# An antibody Fv against a Clostridium copper chaperone

A glutamate just past the end of a strand marks this site on a copper chaperone from Clostridium. All three VH loops of the starting antibody gather around it, while CDR-H3 also runs along the strand and VL meets a neighbouring helix.

Target sequence: MRSVIKVLELKNASDVVTIKKAISNKTGVLAIQINIEKREINVVYDDYLLTINDMVDCIEDLGYSIL

Starting design: VH: EVQLVESGGGLVQPGGSLRLSCAASGFTFSDHYMNWVRQAPGKGLEWVGEIRNKENDYTTHYAESVKGRFTISRDDSKNSLYLQMNSLKTEDTAVYYCARLTPTVFFHMPDPDETDPWGQGTTVTVSS VL: DIVMTQTPLSLSVTPGQPASISCKSSQSVALDENSAFLNWVLQKPGQSPQRLIYELSKRDSGVPDRFSGSGSGTDFTLKISRVEAEDVGVYYCMQSLKLYTFGQGTKLEIK

Folding the sequences together gives this model.
Amino acid sequence: MRSVIKVLELKNASDVVTIKKAISNKTGVLAIQINIEKREINVVYDDYLLTINDMVDCIEDLGYSIL
Amino acid sequence: EVQLVESGGGLVQPGGSLRLSCAASGFTFSDHYMNWVRQAPGKGLEWVGEIRNKENDYTTHYAESVKGRFTISRDDSKNSLYLQMNSLKTEDTAVYYCARLTPTVFFHMPDPDETDPWGQGTTVTVSS
Amino acid sequence: DIVMTQTPLSLSVTPGQPASISCKSSQSVALDENSAFLNWVLQKPGQSPQRLIYELSKRDSGVPDRFSGSGSGTDFTLKISRVEAEDVGVYYCMQSLKLYTFGQGTKLEIK
Repeated sequence: MRSVIKVLELKNASDVVTIKKAISNKTGVLAIQINIEKREINVVYDDYLLTINDMVDCIEDLGYSIL
Repeated sequence: EVQLVESGGGLVQPGGSLRLSCAASGFTFSDHYMNWVRQAPGKGLEWVGEIRNKENDYTTHYAESVKGRFTISRDDSKNSLYLQMNSLKTEDTAVYYCARLTPTVFFHMPDPDETDPWGQGTTVTVSS
Repeated sequence: DIVMTQTPLSLSVTPGQPASISCKSSQSVALDENSAFLNWVLQKPGQSPQRLIYELSKRDSGVPDRFSGSGSGTDFTLKISRVEAEDVGVYYCMQSLKLYTFGQGTKLEIK
């Protein structure tokens, strides 16, 4: 499964480190691309193990806003 | 073909002003941050500043050595980047490059078929 | 500001022999345990700079596999397994964690 998550406060390399750490700890995440210029996170994941909402909730719990 | 072409360099006296341009083609200019990097004669590369895209409010950042004197702007409808240089000093003498420096990060994904282009440079000489 | 320090500043290599260039950052530019906001840029004689390596160890499109990058969050190395005549130029490391900072450059020559 591939999804794109738009993050309004994704502005700097420090945001990449924070978000990557949180998402990569979740079982079922296979690949990530973080595009700072578009404020987008492209995620490839196993949808038997987690949902897009699990990742959205994780990112929001860090204090980021999702579109 | 991805291209960046700088223009507007020349000879100028200290305290003078000069405006550099960079014409972009072969990619979606409006999606990218853009940068100026300079190289004084016989010296290494020095980052001058960046301008972000519309998505990031066209925010600018500058090296301390040029802050308050240089202004970066862009016109996305013309695929053009600009550097306005005021109060020029002899130490501003350099070749000025426009460059795309991509902040995208890949984890466990295939490597992209993508490069960060640099222009050929335009020469600014500040001397009496 | 993150200061980038390269060694050596100049090196002369017999064709076919390996070359190694070191770069140290004044603070960590790590992304994770296996990656960093560390780039290598080559400026060949009379040419514009071109990116060789990004994210510590990833080769840019068209860069030969004889170029490899490695390191930790503060200590980095660019290796050329077999130097060829086309490899001459000045090599810069560049951090991209906090804006951008270049090292002083390392001039590679063929002897």

Structures and binding effects alike are predicted from modelled interfaces, not measured. Binder residues are marked VH or VL and numbered sequentially along each chain; unmarked residues are the target's. Each variant is made from, and compared with, the template, the best design so far.

## VL and the target helix

Does VL Phe37Leu strengthen predicted binding to the target?

No, predicted binding gets weaker. In CDR-L1, the phenylalanine rests against Ala13, Val16 and Val17. The variant yields no reliable pose, but leucine probably covers this hydrophobic patch less fully than the ring does.

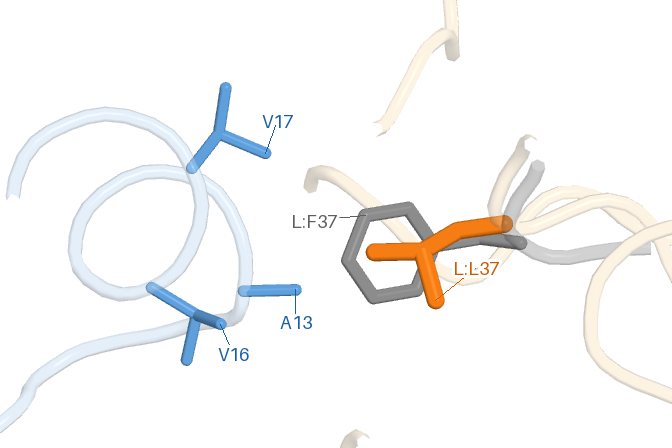
VL Phe37Leu beside Ala13, Val16 and Val17, with the old side chain gray, the new one orange and target residues blue. Only one of the repeated predictions is pictured each time, with dashes for its possible hydrogen bonds; the text follows the consensus of the predictions, so the two can differ.

The VL Leu31Tyr variant is a better predicted binder than the template: agree or disagree?

Disagree; it is predicted to bind far worse. This CDR-L1 leucine lies against Val17. Tyrosine may be too bulky here, although the modelled complex is too uncertain to show why it fares badly.

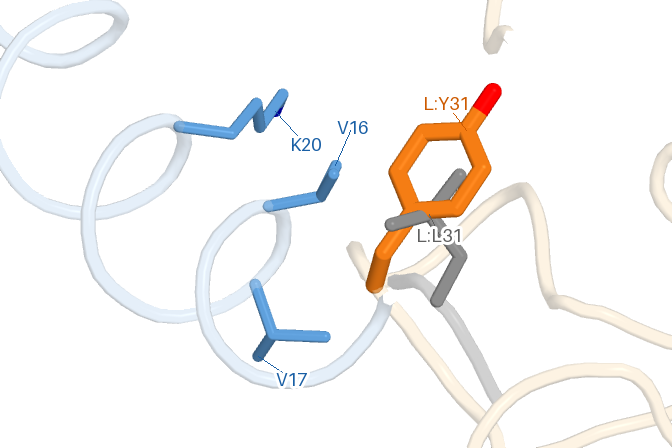
VL Leu31Tyr near Val16, Val17 and Lys20.

Does predicted binding survive VL Leu97Val intact?

Yes, and it is expected to improve, so this variant becomes the template. The CDR-L3 leucine sits against Ala13, which valine only grazes, and VH Arg52 loses its hydrogen bond to Asn12. These contacts do not explain the gain.

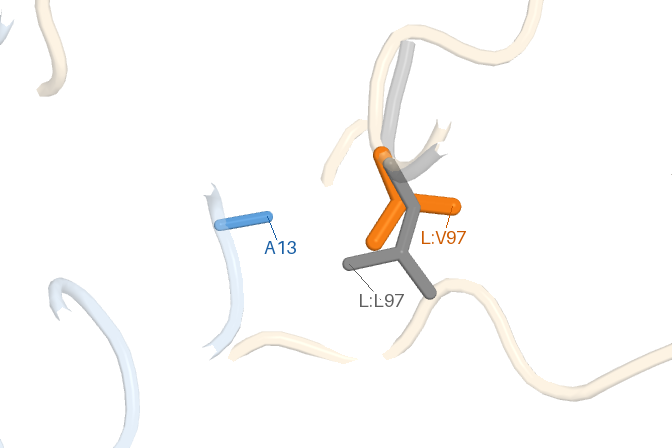
VL Leu97Val beside Ala13.

## CDR-H2 and the basic residues

Weaker or stronger: the binder with VH Glu55Ser?

Weaker, by prediction. The glutamate forms a salt bridge with Lys6 and leans on Arg39, whereas serine merely brushes Glu37 and Arg39. The pose shifts: VH Asn56 loses its hydrogen bond to the Glu37 backbone, and VH Pro103 leaves Ile36 and Glu37. The charge may help position the antibody.

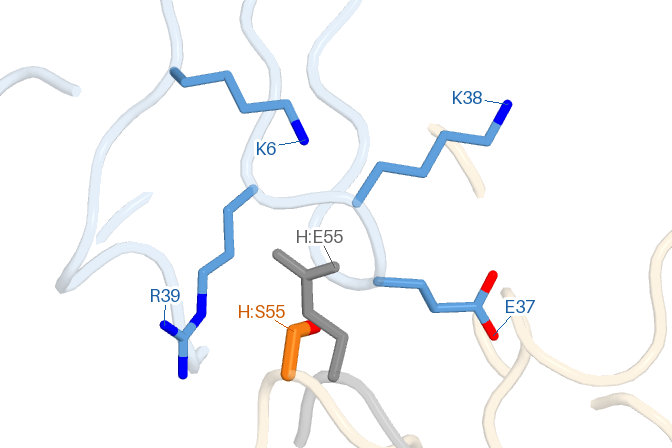
VH Glu55Ser with Lys6, Glu37, Lys38 and Arg39.

Does VH Arg52Glu strengthen binding in the model?

No, modelled binding gets far weaker. The arginine only skims Lys11 in this template, and the variant cannot be placed reliably, so contacts leave the size of the loss unexplained. Reversing the charge so near VH Glu55 might unsettle the loop.

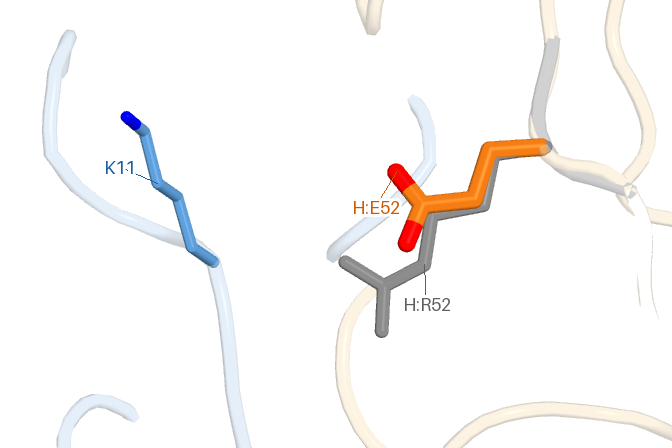
VH Arg52Glu near Lys11, with the variant laid onto the earlier design's pose.

## CDR-H3 along the strand

The VH Phe106Gln variant should bind better than the template: agree or disagree?

Disagree; its computed binding is worse. Phenylalanine lies against Gln33, while glutamine makes only faint contact with Ile34. VH Phe107 picks up Gln33 but loses its backbone hydrogen bond with Ile32, and VH Thr104 leaves Gln33 and Asn35. The ring seems to help align loop and strand.

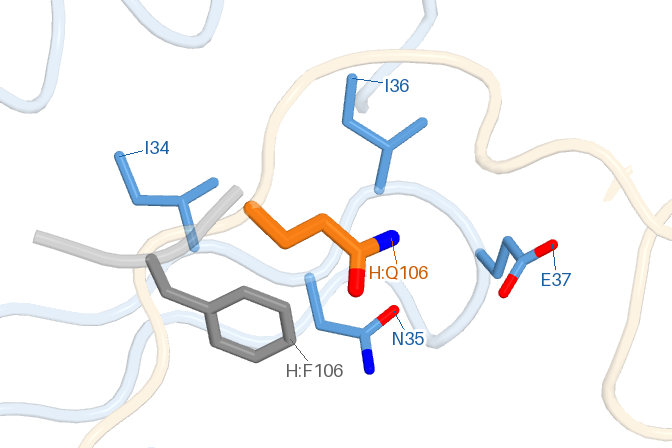
VH Phe106Gln with Ile34, Asn35, Ile36 and Glu37, the old binder laid onto the new pose.

## Around Glu37 and Arg39

Does modelled binding survive VH Tyr33Phe intact?

Yes, and the prediction improves, making this the new template. Phenylalanine keeps the CDR-H1 contact with Glu37, including the hydrogen bond from its own backbone, and adds packing against Ile36. Removing the hydroxyl plausibly suits that nonpolar neighbour.

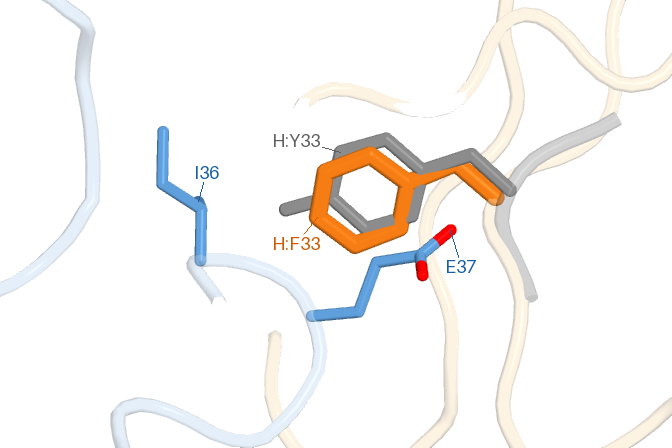
VH Tyr33Phe beside Ile36 and Glu37.

Weaker or stronger: the binder with VH Glu55Gly?

Weaker, as computed. In this template the glutamate forms salt bridges with Lys6 and Arg39 and rests against Lys38 and Arg39. Glycine keeps only the backbone hydrogen bond to Arg39, and VH Thr104 loses Gln33. As with serine, the missing carboxylate is a likely cause.

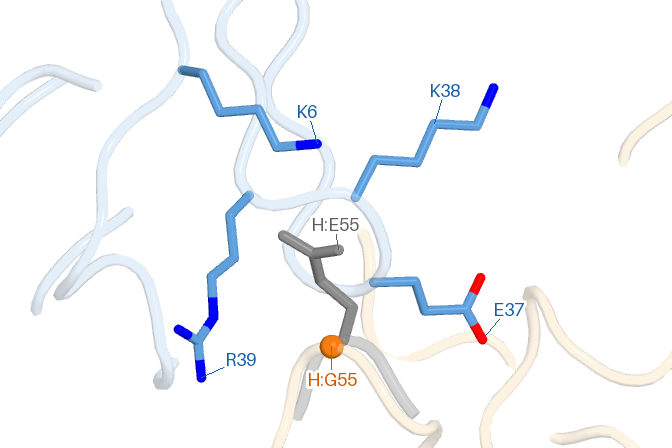
VH Glu55Gly with Lys6, Glu37, Lys38 and Arg39.

## CDR-H3 between strand and helix

Does VH Phe107Trp strengthen predicted binding?

No, binding is expected to weaken. Phenylalanine nestles against Lys20 and Ile32 and pairs its backbone with that of Ile32. Tryptophan instead meets Arg2, Gln33, Asn42 and Val44. VL Leu31 regains Val17, but VH Pro103, VH Thr104 and VH Val105 lose Glu37, Gln33 and Val16, respectively. The larger ring apparently displaces the loop.

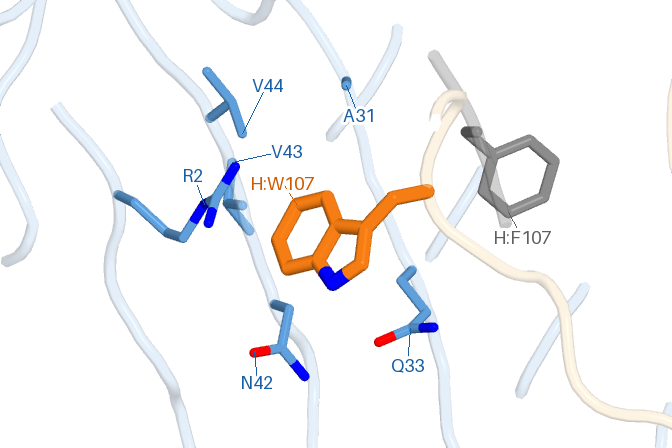
VH Phe107Trp with Arg2, Gln33, Asn42 and Val44, the old binder laid onto the new pose.

The VH Phe107Val variant is a better predicted binder than the template: agree or disagree?

Disagree; the prediction is about equal, and the template keeps phenylalanine. Valine gives up packing against Ile32 but retains the backbone hydrogen bond and the Lys20 contact, while VL Leu31 regains Val17. Backbone pairing may therefore matter more here than an aromatic ring.

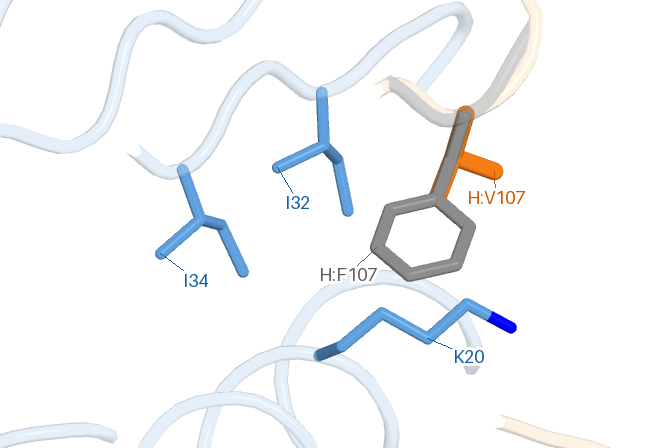
VH Phe107Val beside Lys20, Ile32 and Ile34.

## CDR-H2 and the Lys11 loop

Does computed binding survive VH Asn56His intact?

Yes, and it is predicted to improve, so histidine joins the template. Asparagine offers a hydrogen bond to the Glu37 backbone. Histidine instead hydrogen-bonds to Arg39 and the Ile36 backbone while fitting against Lys11, Ile36, Glu37 and Arg39. Its ring probably helps by combining a broader surface with polar atoms.

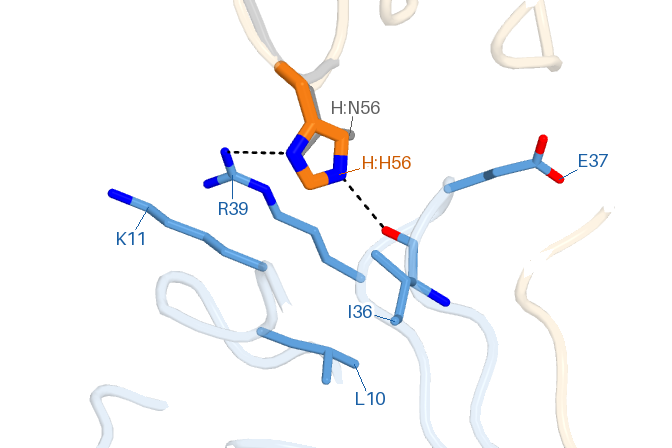
VH Asn56His among Leu10, Lys11, Ile36, Glu37 and Arg39.

Weaker or stronger: the binder with VH Arg52Asp?

Far weaker, in the prediction. Arginine here hydrogen-bonds to Asn12 and the Lys11 backbone. Aspartate forms a salt bridge with Lys38 instead, while VH His56 loses its packing against Ile36 and VH Pro103 leaves Ile36 and Glu37. Both acids fare badly at this position, suggesting that negative charge disturbs the surrounding fit even when it finds a partner.

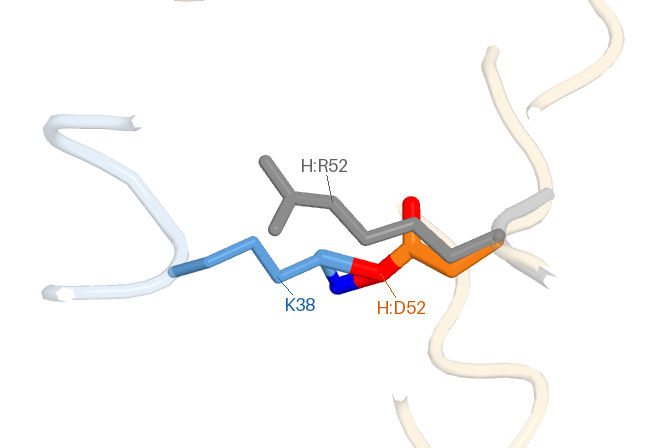
VH Arg52Asp near Lys38, with the old binder laid onto the new pose.

## The base of CDR-H3

Does VH Leu101Phe strengthen modelled binding?

Yes, it strengthens predicted binding and is carried forward. Leucine has no consistent target contact, phenylalanine only grazes Glu37, and VH Met109 loses Asn42. The contacts do not account for the gain; the ring might support the loop from within the antibody.

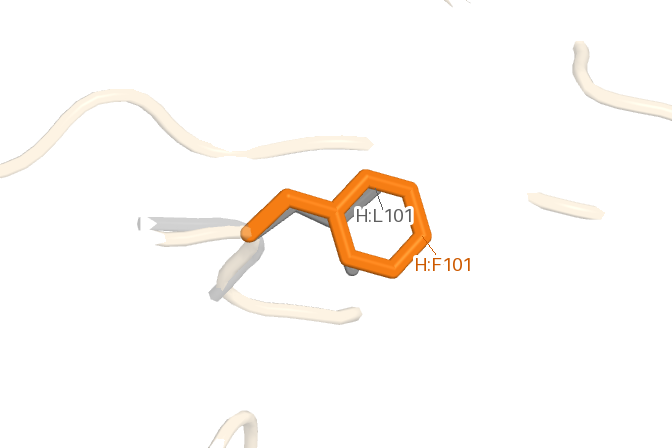
VH Leu101Phe, with no target residue close enough to be drawn.

The VH Pro103Tyr variant should bind better than the template: agree or disagree?

Disagree; it binds worse in the model. Proline sits against Ile36 and Glu37. Tyrosine trades Glu37 for Ala13 and adds backbone pairing with Ile36. VL Leu31 regains Val17, but VH Val105 stops packing against Ile34. Proline's rigidity and fit may be worth more than the new contacts.

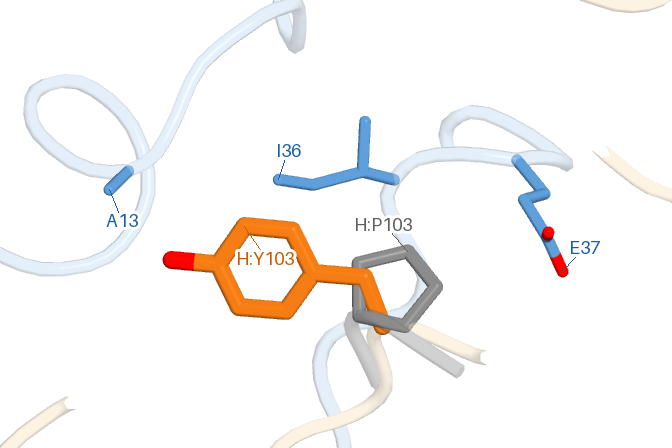
VH Pro103Tyr with Ala13, Ile36 and Glu37.

## CDR-H2 beside Arg39

Does predicted binding survive VH His56Trp intact?

Yes, it is computed to stay about the same, and histidine remains in the template. Tryptophan keeps the hydrogen bond to the Ile36 backbone and the packing against Lys11, Ile36 and Arg39. It exchanges Glu37 for Leu10 and loses the hydrogen bond to Arg39, perhaps compensating with nonpolar surface.

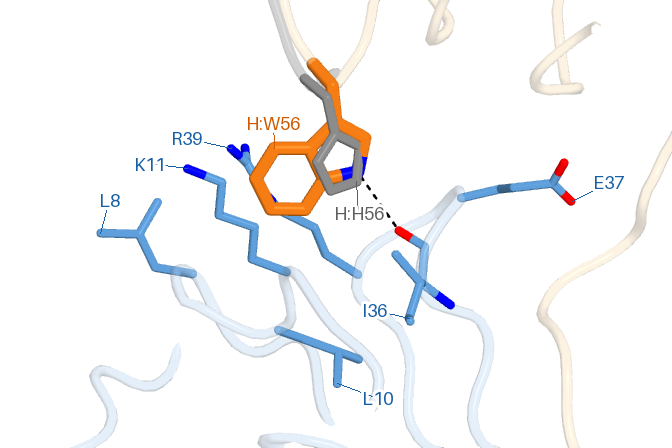
VH His56Trp among Leu10, Lys11, Ile36, Glu37 and Arg39.

Weaker or stronger: the binder with VH Glu55Asp?

Neither, by prediction, so glutamate stays. The shorter aspartate loses Lys6 but keeps the salt bridge and backbone hydrogen bond to Arg39, while VH Met109 regains Asn42. Set beside serine and glycine, this suggests that charge matters more than length.

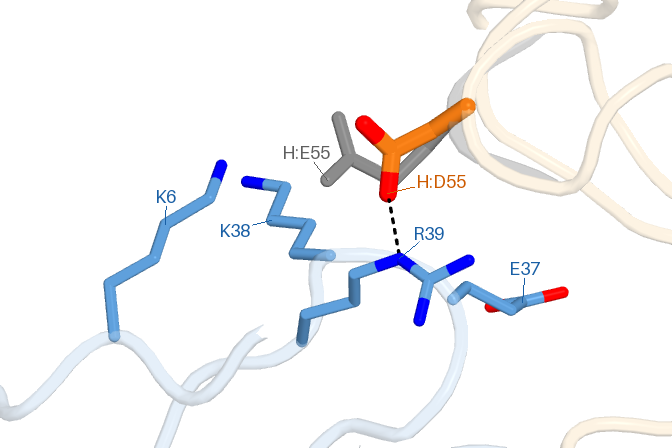
VH Glu55Asp with Lys6, Glu37, Lys38 and Arg39.

## The whole interface

The best design is VL Leu97Val + VH Tyr33Phe + VH Asn56His + VH Leu101Phe. It is predicted to bind far better than the start, and its interface is modelled with confidence.

Final design: VH: EVQLVESGGGLVQPGGSLRLSCAASGFTFSDHFMNWVRQAPGKGLEWVGEIRNKEHDYTTHYAESVKGRFTISRDDSKNSLYLQMNSLKTEDTAVYYCARFTPTVFFHMPDPDETDPWGQGTTVTVSS VL: DIVMTQTPLSLSVTPGQPASISCKSSQSVALDENSAFLNWVLQKPGQSPQRLIYELSKRDSGVPDRFSGSGSGTDFTLKISRVEAEDVGVYYCMQSVKLYTFGQGTKLEIK

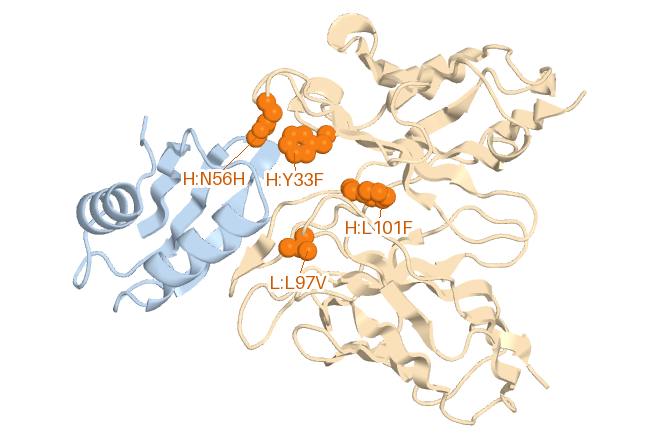
The final complex, with the target pale blue, the binder pale orange and side chains that differ from the start as orange spheres.

Along the target strand, the predictions favor backbone pairing of VH Val105 with Ile34 and of VH Phe107 with Ile32, supported by VH Pro103 and VH Phe106. Valine can replace VH Phe107. Around Ile36, Glu37 and Arg39, they favor phenylalanine at VH 33, a hydrogen-bonding ring at VH 56 and either acid at VH 55, with VH Arg52 reaching the Lys11 loop. On the helix, VL Phe37 covers the hydrophobic patch. Valine at VL 97 and phenylalanine at VH 101 are also preferred, despite little direct contact.

The predictions argue most strongly against an acid at VH 52 or tyrosine at VL 31. They also disfavor removing the charge at VH 55, losing the rings at VL 37 and VH 106, and placing tyrosine at VH 103 or tryptophan at VH 107, where new contacts come at the expense of existing ones.